User: An arginine near the C-terminus stands out on my target, a PAAR domain-containing protein from Sphingomonas. How does my minibinder meet it?

Target: MIPSPLVTLDAVAVCPHGGRIAATSRGRVRVGRVPVVTMFDPCLIAGCPFFVGDRPDPCVSVRWVGRTTRVLIGGQPAVLQAGAGIALNAGQVPAGPVTIVGGQTRVAGA

Starting binder: GFPDKDLSPKEISKELKKQVKKFRKAKSKKARKKIRKNIKILFRQMKKLGIEIKDEDAFIEDMAKNYEYFDGDTEFIFNIVQ

Model: That is the target's R106, which makes a salt bridge with binder D62 and packs against binder K54 and F59. The binder's short strand and flanking loops hydrogen-bond, backbone to backbone, with target R106, A108 and A110, while its fourth helix reaches target R28 and R33. All structures and binding effects here are computed estimates, untested by experiment.

User: Would you keep the D73F mutation or drop it?

Model: Drop it; predicted binding suffers. Binder D73, in the fourth helix, only grazes target R28. With phenylalanine there, the binder has no reliable modeled placement, so the cause is unclear.

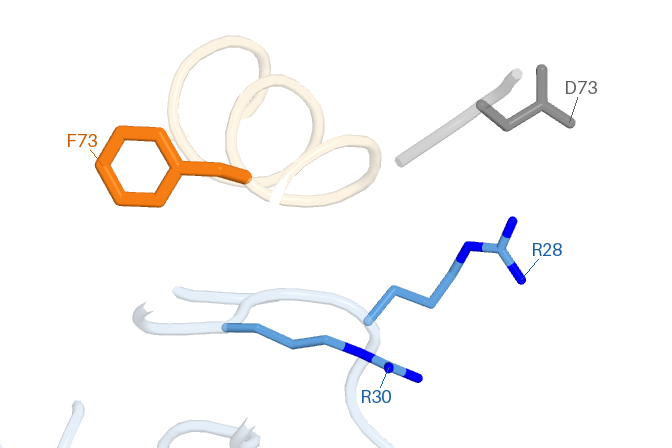
D73F overlaid on the earlier pose near target R28 and R30, with the old side chain gray, the new one orange and target residues blue. Dashes in these pictures mark polar contacts in a single prediction; the discussion ignores those that don't recur across predictions.

User: After Y69F, does binding go down?

Model: Yes, it is predicted to fall. Binder Y69, in the same helix, rests against target R33. Removing just its hydroxyl leaves the docking uncertain, which suggests that this polar tip matters.

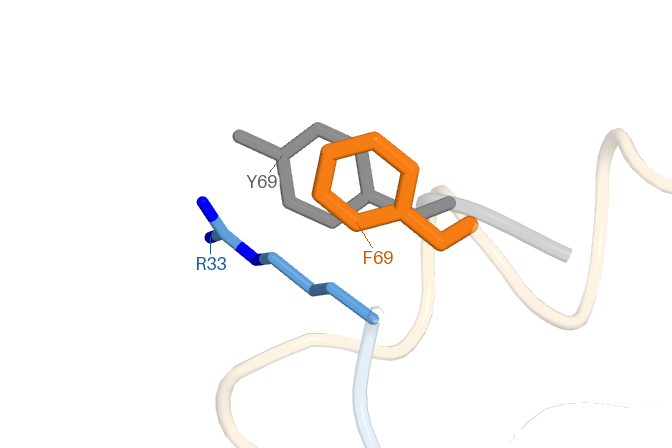
Y69F beside target R33.

User: Will E52Y with K54S let the binder engage the target more strongly?

Model: No, about as strongly, by prediction. In the binder's strand, Y52 keeps the backbone bond to target A108 and adds packing on P3 and A108. In the next loop, S54 retains the contacts with target R106 and adds hydrogen bonds to the backbone of T105 and R106. The additions bring no clear gain, so the starting design stays.

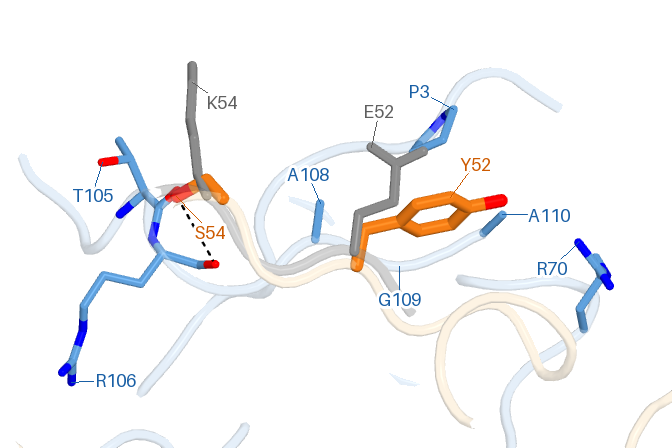
E52Y and K54S with target P3, R70, T105, R106 and A108 to A110.

User: Hypothetically, would Y69N with I77V make the binder worse or better?

Model: Worse, in the model. Asparagine removes the ring that lies against target R33, and valine shortens a fourth-helix residue that only brushes target V29, R30 and V107. No dependable pose emerges, and either mutation could be responsible.

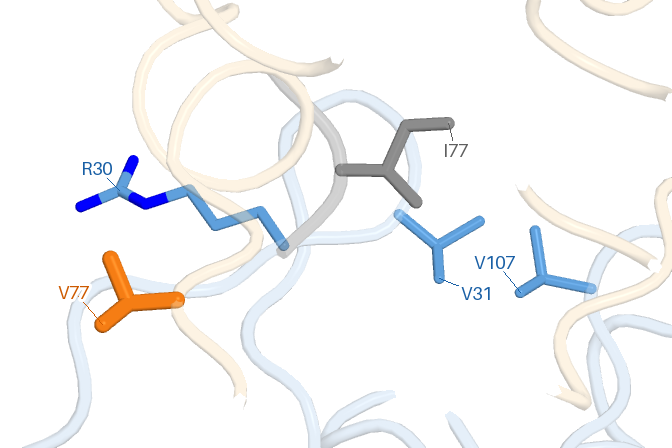
I77V overlaid on the earlier pose, near target R30, V31 and V107.

User: Explain briefly how E52D with Y69K changes binding.

Model: It erodes predicted binding, and the binder's position becomes uncertain. Aspartate generally suits a strand less well than glutamate, which might disturb the pairing with target A108. Lysine puts a positive charge where tyrosine meets target R33. Their effects can't be separated, though every design replacing Y69 has fared worse.

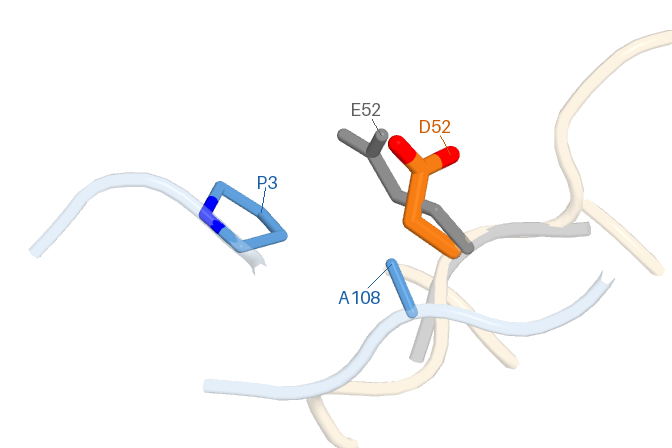
E52D near target P3 and A108.

User: How does K54D affect recognition of the target?

Model: Predicted recognition suffers. Binder K54 packs on target R106 and bonds to its backbone. An acid might seem a natural partner for arginine, yet the model finds no convincing arrangement. Serine is tolerated here alongside E52Y, so lost length alone is an unlikely explanation.

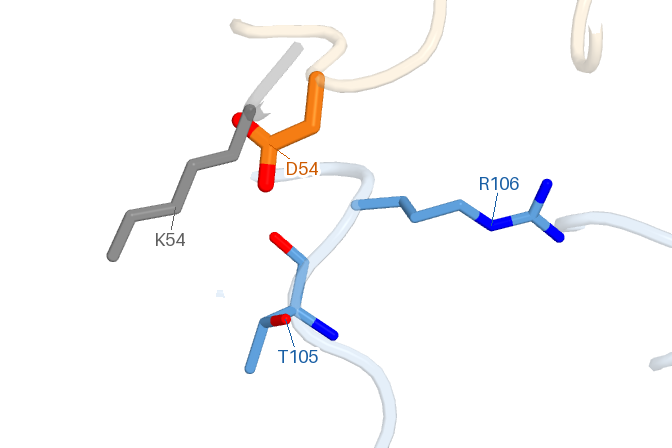
K54D beside target T105 and R106.

User: Would you keep or drop D73F combined with F76L?

Model: Keep it; predicted binding improves greatly, making this the best design so far. The binder shifts its pose. F73 now packs on target V107, and L76 lies against target L6 and V29, whereas F76 has no lasting contact. Along the same helix, binder G72 gains a backbone bond to target R30, E75 meets target V29, and N79 meets target I73.

Since D73F alone fares worse, F76L makes the difference in that background. Perhaps the smaller leucine lets the helix settle onto the hydrophobic patch. Whether it would do so without F73 is unknown.

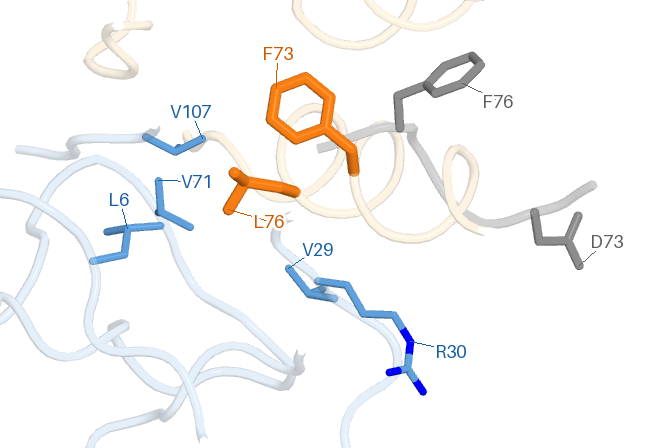
F76L and D73F, with the old binder overlaid on the new pose, near target L6, V29, R30, V71 and V107.

User: Building on that design, does F59M lower binding?

Model: No, predicted binding stays level. In the binder's third helix, methionine packs on target R106 and V107 just as phenylalanine does, so a ring seems unnecessary. F59 stays.

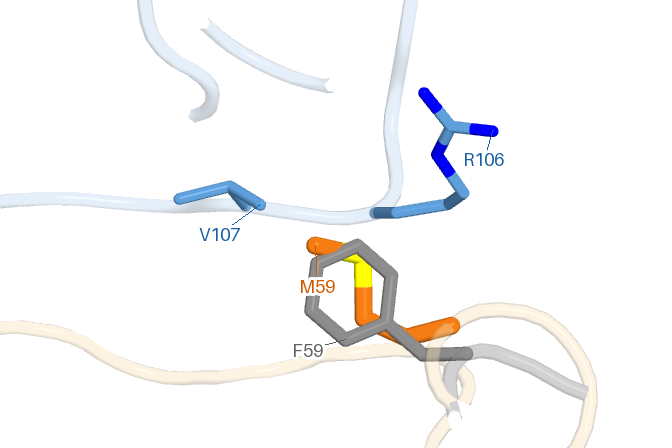
F59M against target R106 and V107.

User: Will E52Q with L76S give stronger engagement?

Model: No, the prediction is far weaker. Binder Q52 preserves the backbone bond to target A108. S76 still touches target V29 but loses L6, and the contacts from binder G72, E75 and N79 disappear. That points toward serine being too small and polar to anchor the helix, although the mutations aren't isolated.

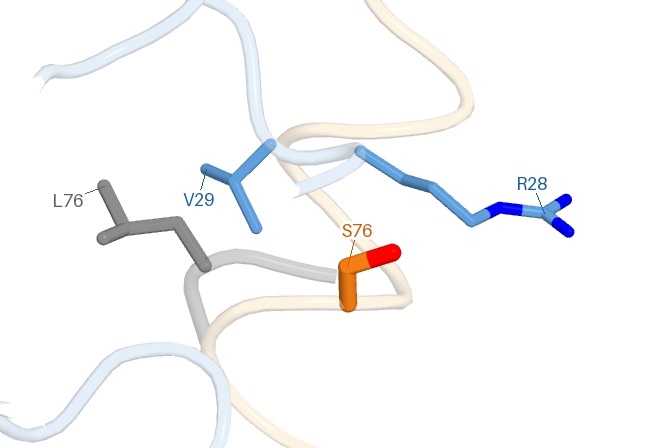
L76S near target R28 and V29, with the old binder overlaid on the new pose.

User: Would E52M with I53E be worse or better?

Model: Much worse, as modeled, with no trustworthy pose. Binder E52 holds target A108 through its backbone, which methionine could also do. Binder I53 packs on target V107, so placing a charge against that nonpolar side chain is the likelier problem, though this pair can't prove it.

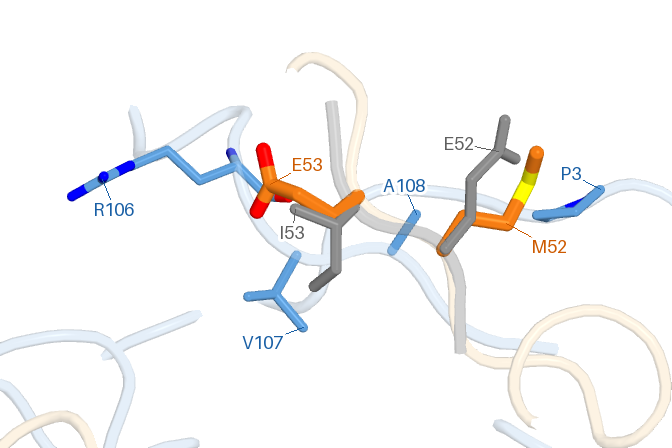
E52M and I53E near target P3, R106, V107 and A108.

User: What does E75L do to binding?

Model: It boosts predicted binding and gives the best design so far. Binder E75 packs on target V29, while leucine covers both V29 and R28. A nonpolar side chain plausibly suits the valine and the arginine's hydrocarbon stem. Elsewhere, binder E52 gains packing on target P3, and binder Y69 trades target R33 for G32 and a hydrogen bond to R106.

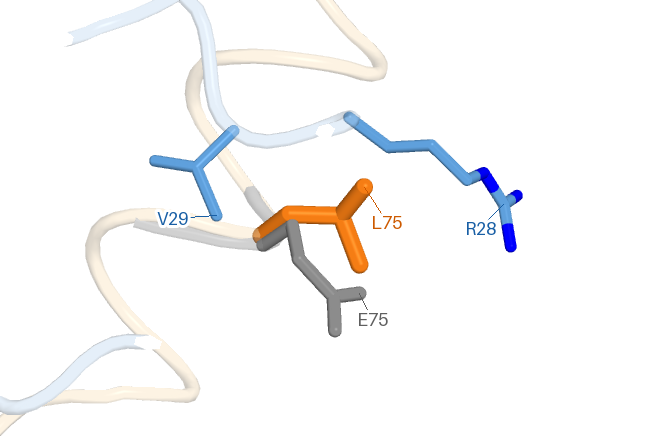
E75L beside target R28 and V29.

User: Help me understand how Y67F with T74E affects recognition.

Model: Predicted recognition improves, so both carry forward into the best design so far. Neither of these fourth-helix positions touches the target consistently, before or after. Binder Y69 regains target R33 and loses its hydrogen bond to R106, while binder N66 loses R33. These changes don't explain the gain, and neither mutation can be credited alone.

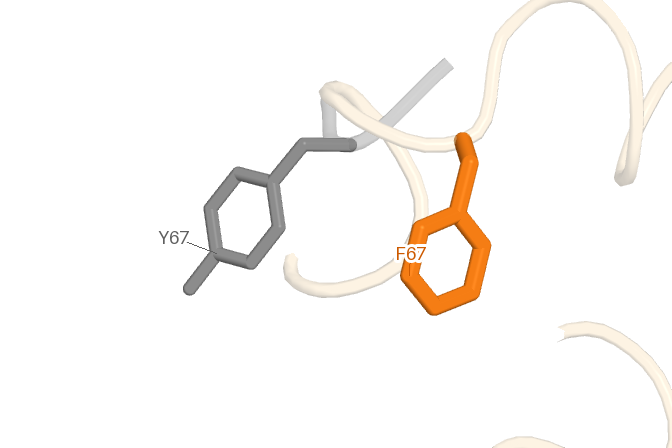
Y67F, with no target residue close enough to draw.

User: Keep or drop L76D with I80V?

Model: Drop it; predicted binding suffers badly, and the binder has no well-defined placement. Aspartate brings a charge to where leucine packs on target L6 and V29. Binder I80, in the terminal loop, only skims target R70 and V71. I suspect L76D, as the design with serine there also falls sharply, but both designs carry a second mutation.

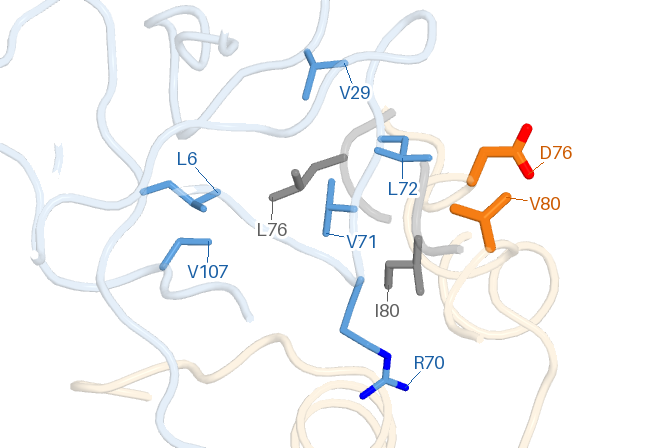
L76D and I80V overlaid on the earlier pose, near target L6, V29, R70, V71, L72 and V107.

User: Does binding go down after R36K?

Model: No, it is expected to hold steady. This position in the binder's second helix keeps its positive charge and has no persistent target contact either way. R36 stays.

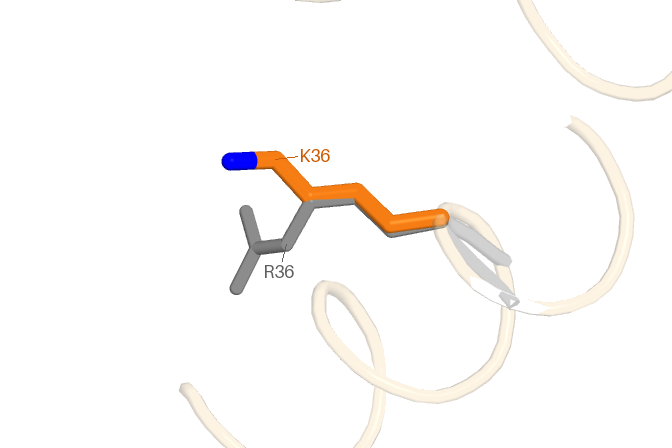
R36K, with no target residue near enough to show.

User: Will R36K together with K48R engage the target more strongly?

Model: No, about as strongly in the model. K36 again makes no stable contact. In the same helix, R48 keeps the hydrogen bond that K48 makes to target R70, a backbone interaction that probably depends little on the side chain. Binder E52 loses its packing on target P3 with little apparent cost. Neither mutation is kept.

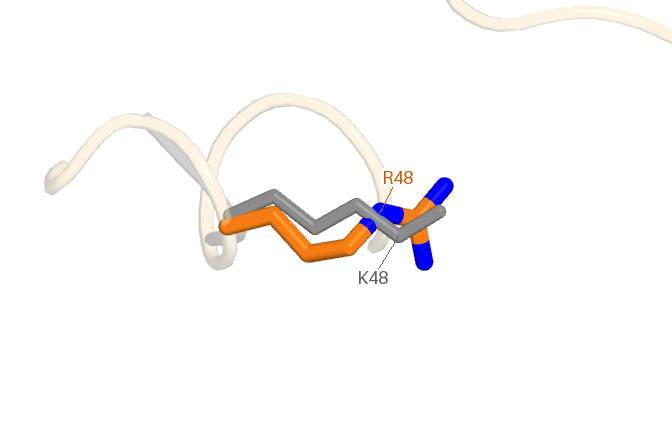
K48R, with no target residue within drawing range.

User: Would D4Y with E56Q make binding worse or better?

Model: Neither, by prediction. Binder position 4, in the opening loop, and position 56, in the third helix, both lose a negative charge, but neither has regular contact with the target before or after. The best design so far is unchanged.

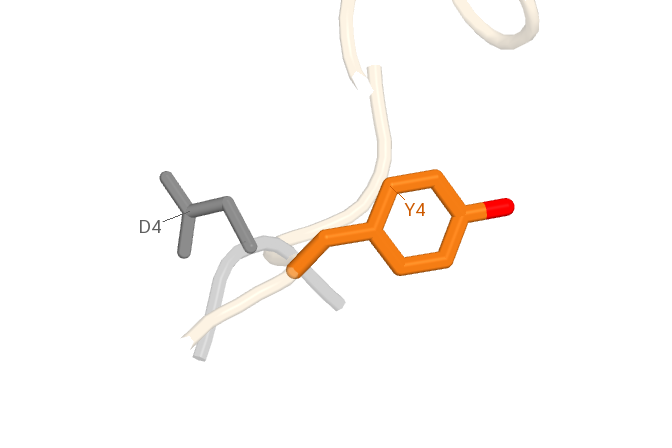
D4Y, with no target residue nearby to draw.

User: Which design is best overall, and what does this target want?

Model: The best carries Y67F, D73F, T74E, E75L and F76L. Its predicted binding is far better than the starting design's, and its interface is modeled with confidence.

Final binder: GFPDKDLSPKEISKELKKQVKKFRKAKSKKARKKIRKNIKILFRQMKKLGIEIKDEDAFIEDMAKNFEYFDGFELLIFNIVQ

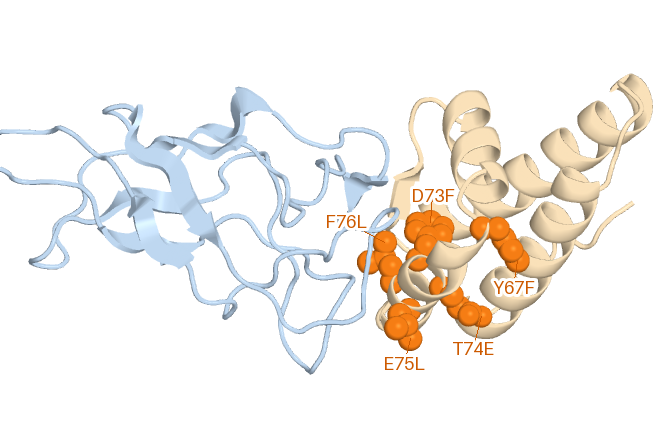
The final complex, with the target pale blue, the binder pale orange and side chains that differ from the start as orange spheres.

The predictions favor a binder that pairs its backbone with the target and covers the neighboring hydrophobic surface. Binder G50, E52 and K54 bond to the backbone of target A110, A108 and R106, G72 to target R30, and N79 and V81 to target L72 and R70. Binder D62 supplies the acid for target R106.

Nonpolar side chains fill in between: binder I51 on target V71, I53, F59 and F73 around target V107, L75 on target R28 and V29, and L76 on target L6 and V29. Methionine also serves at binder position 59, while tyrosine is favored at 69, against target G32 and R33.

The predictions argue against aspartate at binder position 54, replacing Y69, and introducing F73 while F76 remains. They also suggest avoiding a charge at 53 or a small polar or acidic side chain at 76, though that evidence comes from paired mutations.